Nanobody variants against an Actinomadura DUF3291 protein

A phenylalanine sits at one end of an arginine-rich helical stretch in the target, a DUF3291 domain-containing protein from Actinomadura. That stretch, with nearby strands and loops, formed the site.

Target sequence: MTRFVRFWKDGGGAAGDGPVHVSMNDYLVHRFRDVPRVARAGLRFRRAWPETEGALGLWLATAGDGRRQISVSVWREPADLKLFVHSPSHRQVVRDFRDAGALITTAWTAERLDRRLIWGQAVERLTGALPEARHH

Starting nanobody sequence: QLQLVESGGGLVQPGGSLRLSCEASGFTSSIYLTAWYRQAPGKQRELVAFITPDGSAEYADSVKGRFTISRDNAKNTVYLQMNSLRPEDTAIYYCAKLTPDDSLPDDLYWGKGTPVTVSS

Every structure and outcome here was predicted from a modeled interface, and none was measured. Numbering is sequential along each chain, with no antibody scheme.

In the starting binder, the first working design, CDR1 Tyr32 lay against target Phe7, Ala39, Leu43 and Thr62. CDR2 Phe50 covered target Phe32, Val35 and Pro36. In CDR3, Leu98 rested on the helical face, while Asp102, Asp106 and Asp107 paired with basic target residues.

Ala57→Leu with Asp106→Gln was predicted to reduce affinity greatly relative to the working design. CDR2 position 57 had no steady target contact in either form. Position 106 lost its salt bridge to target Arg40, and the binder shifted, bringing Gln106 against target Thr52 and Phe84. The lost charge may have mattered, but neither substitution was tested alone.

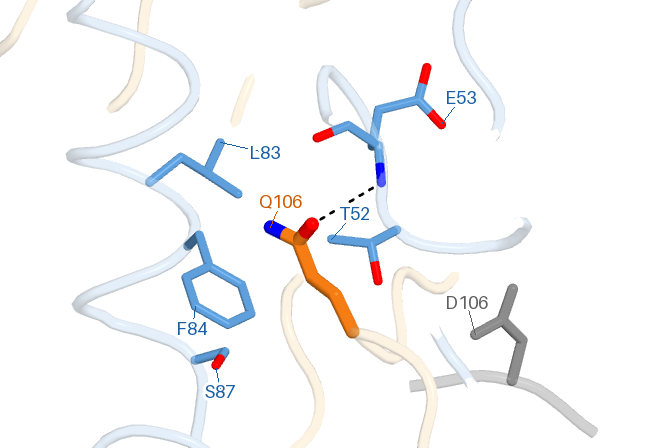
Asp106→Gln with the old binder overlaid on the new pose, showing the old side chain in gray, the new in orange, and target residues including Thr52 and Phe84 in blue. Each close-up shows one of several predicted models, with close polar atoms joined by dashes; only those that persist from model to model count as bonds in the text.

Per the model, Phe50→Glu probably lowered affinity sharply. The ring had covered three nonpolar target residues, and the mutant could not be placed reliably. A carboxylate is costly to strip of water, which plausibly made it a poor match for that patch.

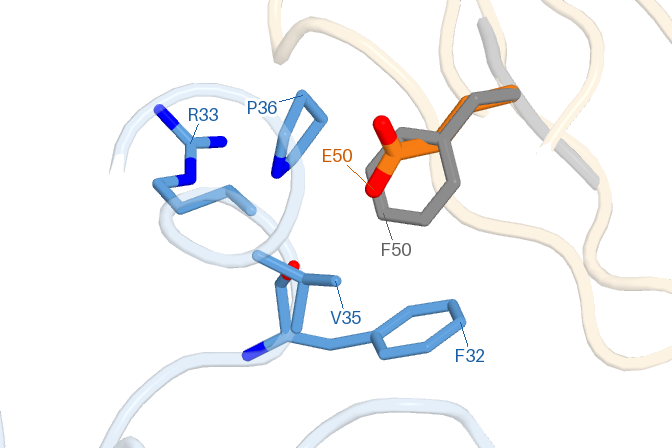
Phe50→Glu, overlaid on the earlier pose, with target Phe32, Val35 and Pro36.

Against the working design, Phe50→Asn was computed to be about equivalent. Asparagine kept contact with target Phe32 but gave up Val35 and Pro36. A smaller, neutral polar group was thus tolerated, suggesting that glutamate had suffered more from its charge than from the missing ring. Phe50 stayed.

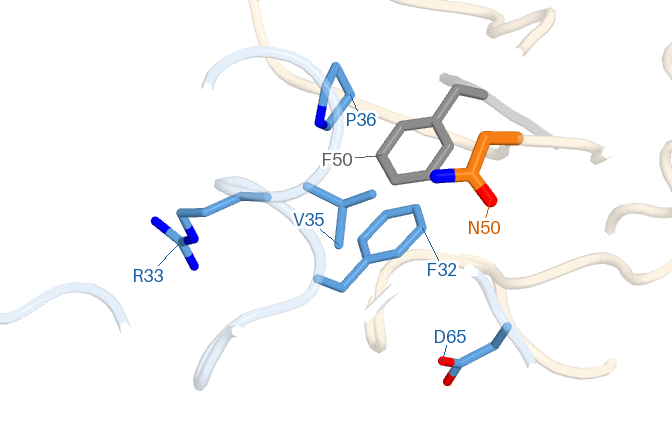
Phe50→Asn with target Phe32, Val35 and Pro36.

Pro100→Asp in CDR3 was predicted to preserve affinity. Proline's packing against target Phe7 and Arg46 gave way to a backbone hydrogen bond with Arg46. Binder Asp107 gained salt bridges to target Arg40 and Arg44, while some packing elsewhere was lost. These changes may have canceled out, and the mutant was not kept.

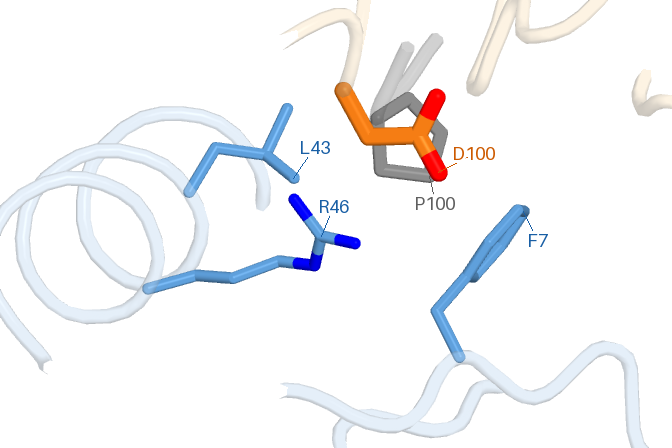
Pro100→Asp with target Phe7, Leu43 and Arg46.

In the model, Phe50→Trp with Asp102→Gln probably weakened binding greatly. The larger ring kept target Phe32 and Val35, left Pro36 and reached Asp65 and Gly66. Position 102 exchanged salt bridges to target Lys9 and Arg46 for contact with Arg47. Either the bulk or the lost charge pairs could have been responsible.

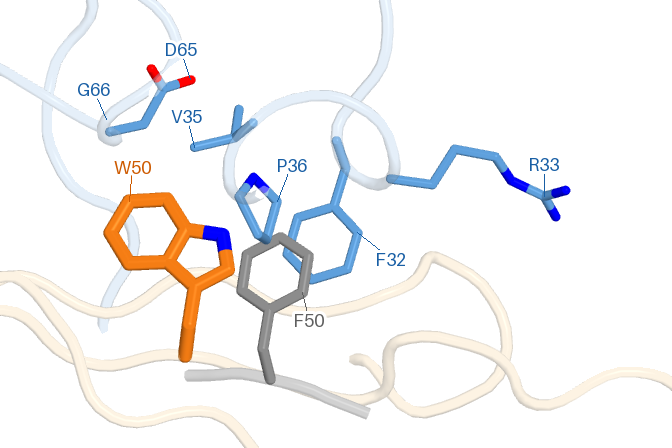
Phe50→Trp with target Phe32, Val35, Pro36, Asp65 and Gly66.

Phe50→Arg with Pro105→Gln came out far worse than the working design in the prediction. No dependable binding arrangement emerged. CDR3 Pro105 had only grazed target Arg47, so a charge at position 50 was the likelier cause, although the pair could not establish that.

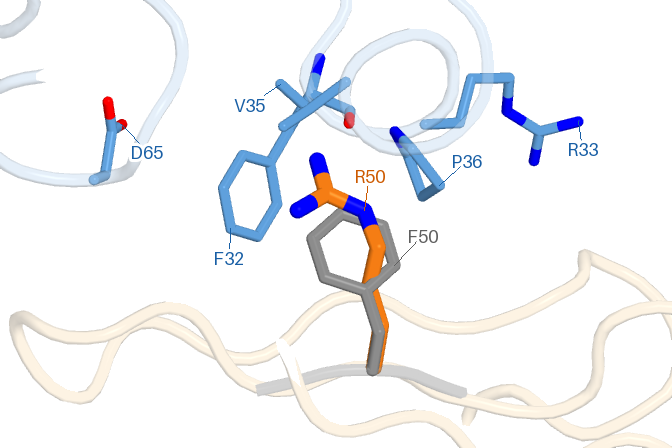
Phe50→Arg, overlaid on the earlier pose, with target Phe32, Arg33, Val35 and Pro36.

Thr52→Glu with Leu108→Val was predicted to reduce affinity severely, and the binder's placement was uncertain. CDR2 Thr52 had brushed target Gly64 and Asp65, and CDR3 Leu108 had leaned on target Arg40. Glutamate may have been repelled by Asp65, or the shorter valine may have lost useful packing.

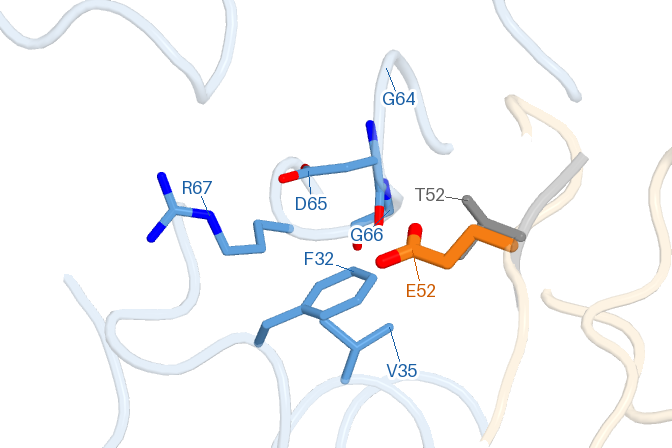
Thr52→Glu, overlaid on the earlier pose, with target Gly64, Asp65 and Gly66.

According to the model, Leu104→Asp in CDR3 probably lowered affinity by a wide margin. Both residues made a backbone hydrogen bond to target Arg47, so the contacts did not explain the loss. An extra acid was evidently no automatic benefit near this basic surface.

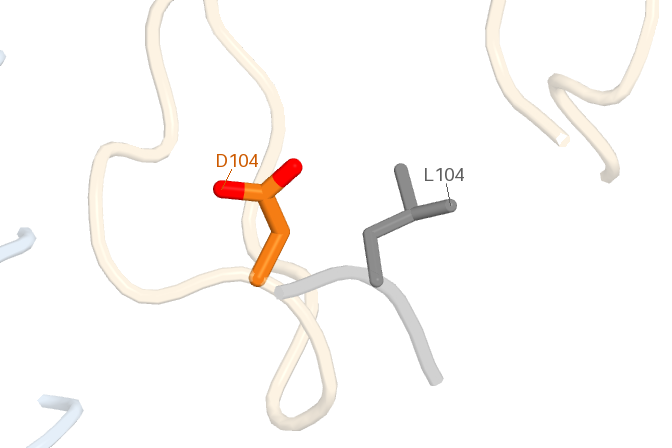
Leu104→Asp, with no target residue close enough to be drawn.

Set against the working design, Ser56→Ile in CDR2 was computed to be better. Serine had touched target Asp65, and isoleucine reached Gly64 as well. Broader packing on this loop probably helped, even though binder Asp106 lost its salt bridge to target Arg40. This mutant became the working design.

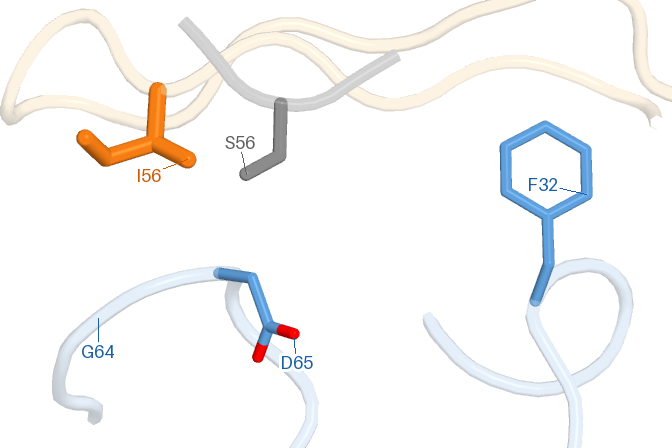
Ser56→Ile with target Phe32, Gly64 and Asp65.

Pro53→Phe with Asp106→Asn was predicted to leave affinity about the same. In CDR2, phenylalanine added target Phe7 to proline's contact with Val5. Position 106 kept its backbone hydrogen bond to target Arg47, and with its salt bridge already absent, removing the charge may have cost little. Neither substitution was kept.

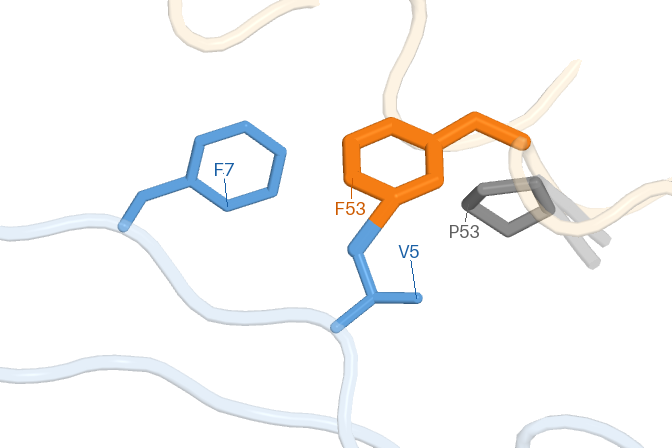
Pro53→Phe with target Val5 and Phe7.

Per the model, Ile56→Tyr probably did not alter affinity. Tyrosine touched target Gly64 but no longer Asp65, and binder Glu58 also drew away from Asp65. Lost packing may have offset relief from that like-charge pair. Ile56 stayed.

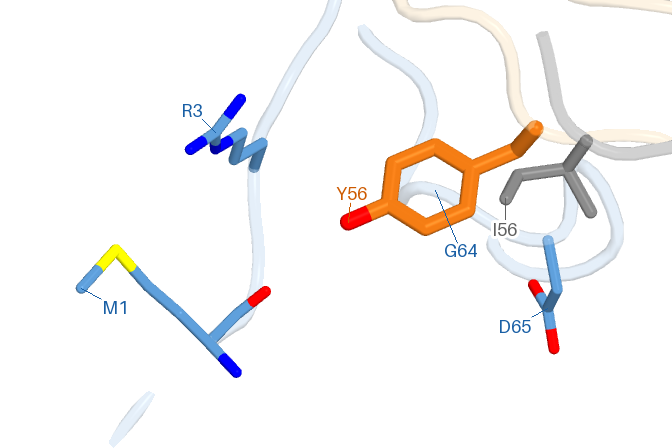
Ile56→Tyr with target Arg3, Gly64 and Asp65.

Glu58→Gly in CDR2 was computed to be level with the working design. Glutamate had lain against target Phe32 and the similarly charged Asp65, whereas glycine scarcely reached Phe32. Less repulsion, plus new contacts from binder Phe50 and Ile56 to target Gly66 and Ala63 respectively, plausibly balanced the missing side chain. The mutant was set aside.

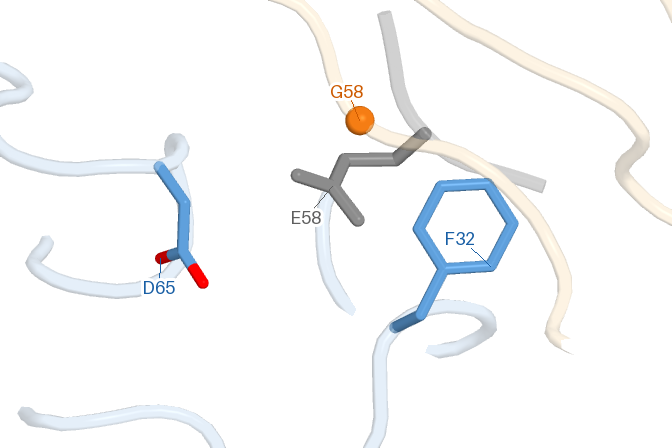
Glu58→Gly with target Phe32 and Asp65.

Leu33→Lys, Glu58→Val and Pro100→Trp together were predicted to reduce affinity greatly. The model gave no trustworthy complex, so new contacts could not be read. CDR1 Leu33 had bordered target Val35 and Pro36, an unpromising place for a charge, and tryptophan may have crowded proline's place against target Phe7 and Arg46. Valine's share was also unknown.

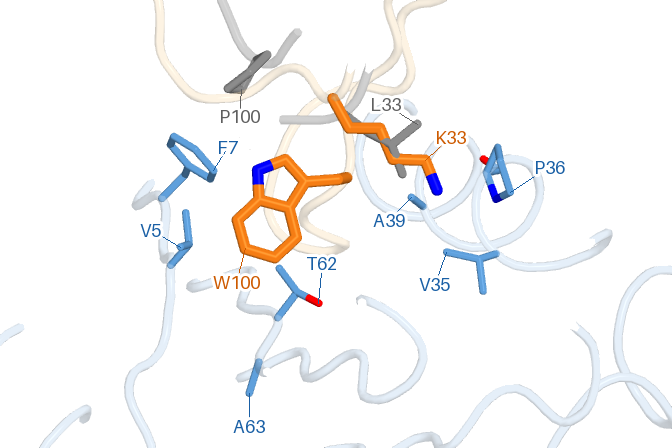
Pro100→Trp and Leu33→Lys, overlaid on the earlier pose, with target Phe7, Val35 and Pro36.

In the model, Thr52→Ile with Glu58→Asn probably boosted affinity. Binder position 52 moved its contact from target Asp65 to Thr62. Asn58 kept glutamate's packing against target Phe32 and Asp65 without the like charge, a combination glycine had not offered. Binder Leu33 regained target Pro36, and binder Asp106 its bridge to target Arg40. Either substitution could have supplied the gain, and both entered the working design.

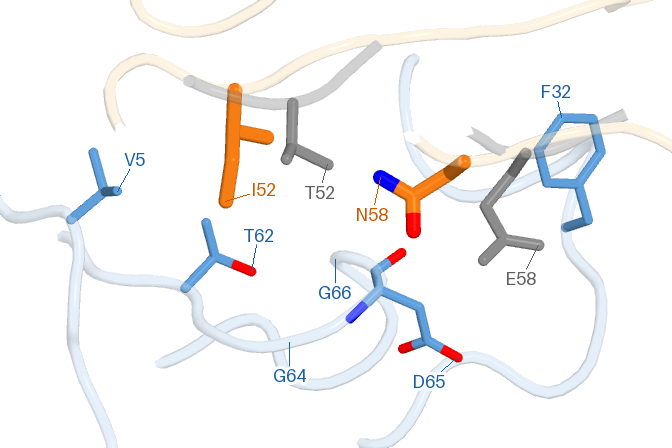
Glu58→Asn and Thr52→Ile with target Phe32, Thr62 and Asp65.

Against that design, Pro105→Leu was computed to be about equivalent. Both residues only skimmed target Arg47, suggesting a peripheral position. The bridge from binder Asp106 to target Arg40 disappeared again without evident cost. Pro105 stayed.

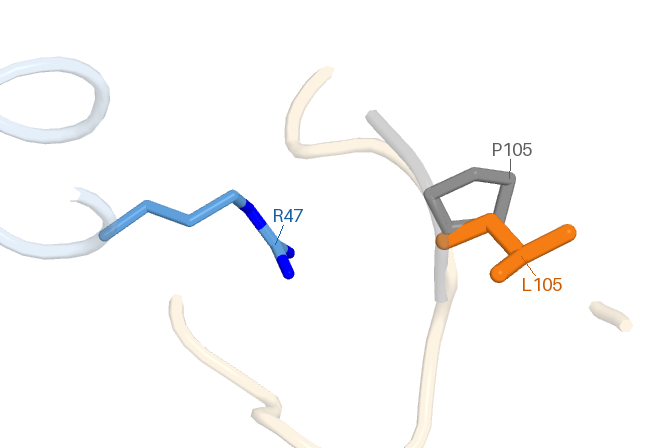
Pro105→Leu with target Arg47.

Asp107→Glu was predicted to preserve affinity. Aspartate had touched target Leu43 and paired with Arg47, and the longer glutamate added salt bridges to Arg40 and Arg44. Such pairs compete with water and restrain flexible side chains, which may explain why they brought no clear gain. The substitution was not kept.

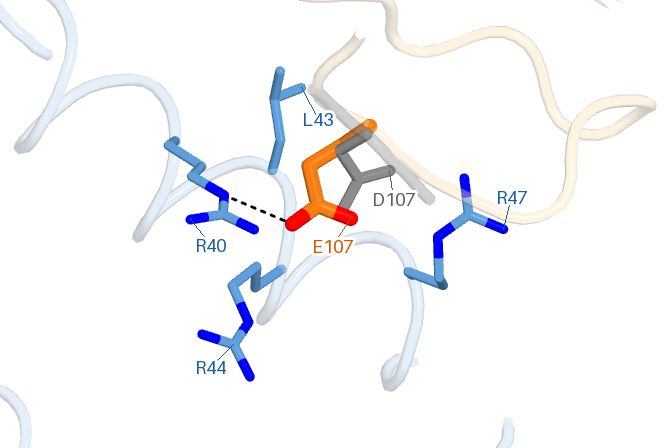
Asp107→Glu with target Arg40, Leu43, Arg44 and Arg47.

Per the model, Ile56→Arg, Pro100→Asp and Asp107→Pro together probably raised affinity. Arg56 kept isoleucine's contact with target Gly64 and hydrogen-bonded to the backbones of Gly64 and Arg3. It lay near the like charge of Arg3, perhaps offset by a new salt bridge from binder Asp54 to that arginine. Asp100 gave up packing on target Phe7 and formed a salt bridge with Arg46. Pro107 lost the charge pair with target Arg47 but rested against Leu43, Arg44 and Arg47. Binder Tyr32 left target Ala39, Thr62 and Gln69 and hydrogen-bonded to Arg46. Pro100→Asp alone had been neutral in the starting design, and no single substitution could be credited. All three were kept.

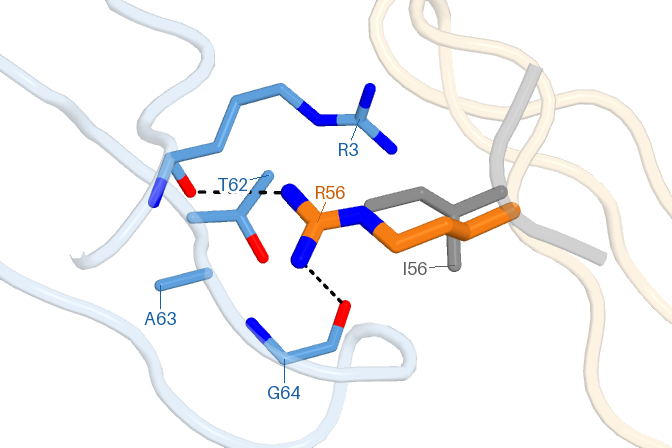
Ile56→Arg with target Arg3, Thr62, Ala63 and Gly64.

That mutant was the best of the series, with a confidently modeled interface and far better predicted binding than the start. It carried Thr52→Ile, Ser56→Arg, Glu58→Asn, Pro100→Asp and Asp107→Pro.

Final nanobody sequence: QLQLVESGGGLVQPGGSLRLSCEASGFTSSIYLTAWYRQAPGKQRELVAFIIPDGRANYADSVKGRFTISRDNAKNTVYLQMNSLRPEDTAIYYCAKLTDDDSLPDPLYWGKGTPVTVSS

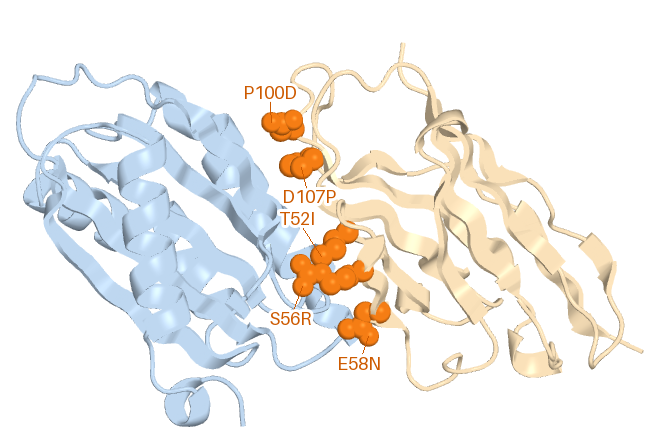
The whole final complex, with the target in pale blue, the binder in pale orange and side chains that differ from the start as orange spheres.

The predictions favored a binder that covered the target's nonpolar surface with uncharged side chains. Binder Tyr32 met target Phe7 and Leu43, binder Leu98 lay along the helical face, and binder Phe50 met target Phe32 and Val35, though asparagine was tolerated in its place. Around target Thr62 to Asp65, they favored nonpolar Ile52 together with neutral Asn58, and a residue at 56 that reached target Gly64, either isoleucine or, in the final combination, arginine. Toward the target's helical arginines, they favored a CDR3 mixing acids at 100 and 106 with packing from Pro107 and Leu108.

The clearest things to avoid were glutamate at binder position 50 and aspartate at 104. Arginine or tryptophan at 50, glutamate at 52, lysine at 33 and loss of Asp102 were suspect, but appeared only alongside other substitutions. Extra salt bridges alone did not ensure better predicted binding.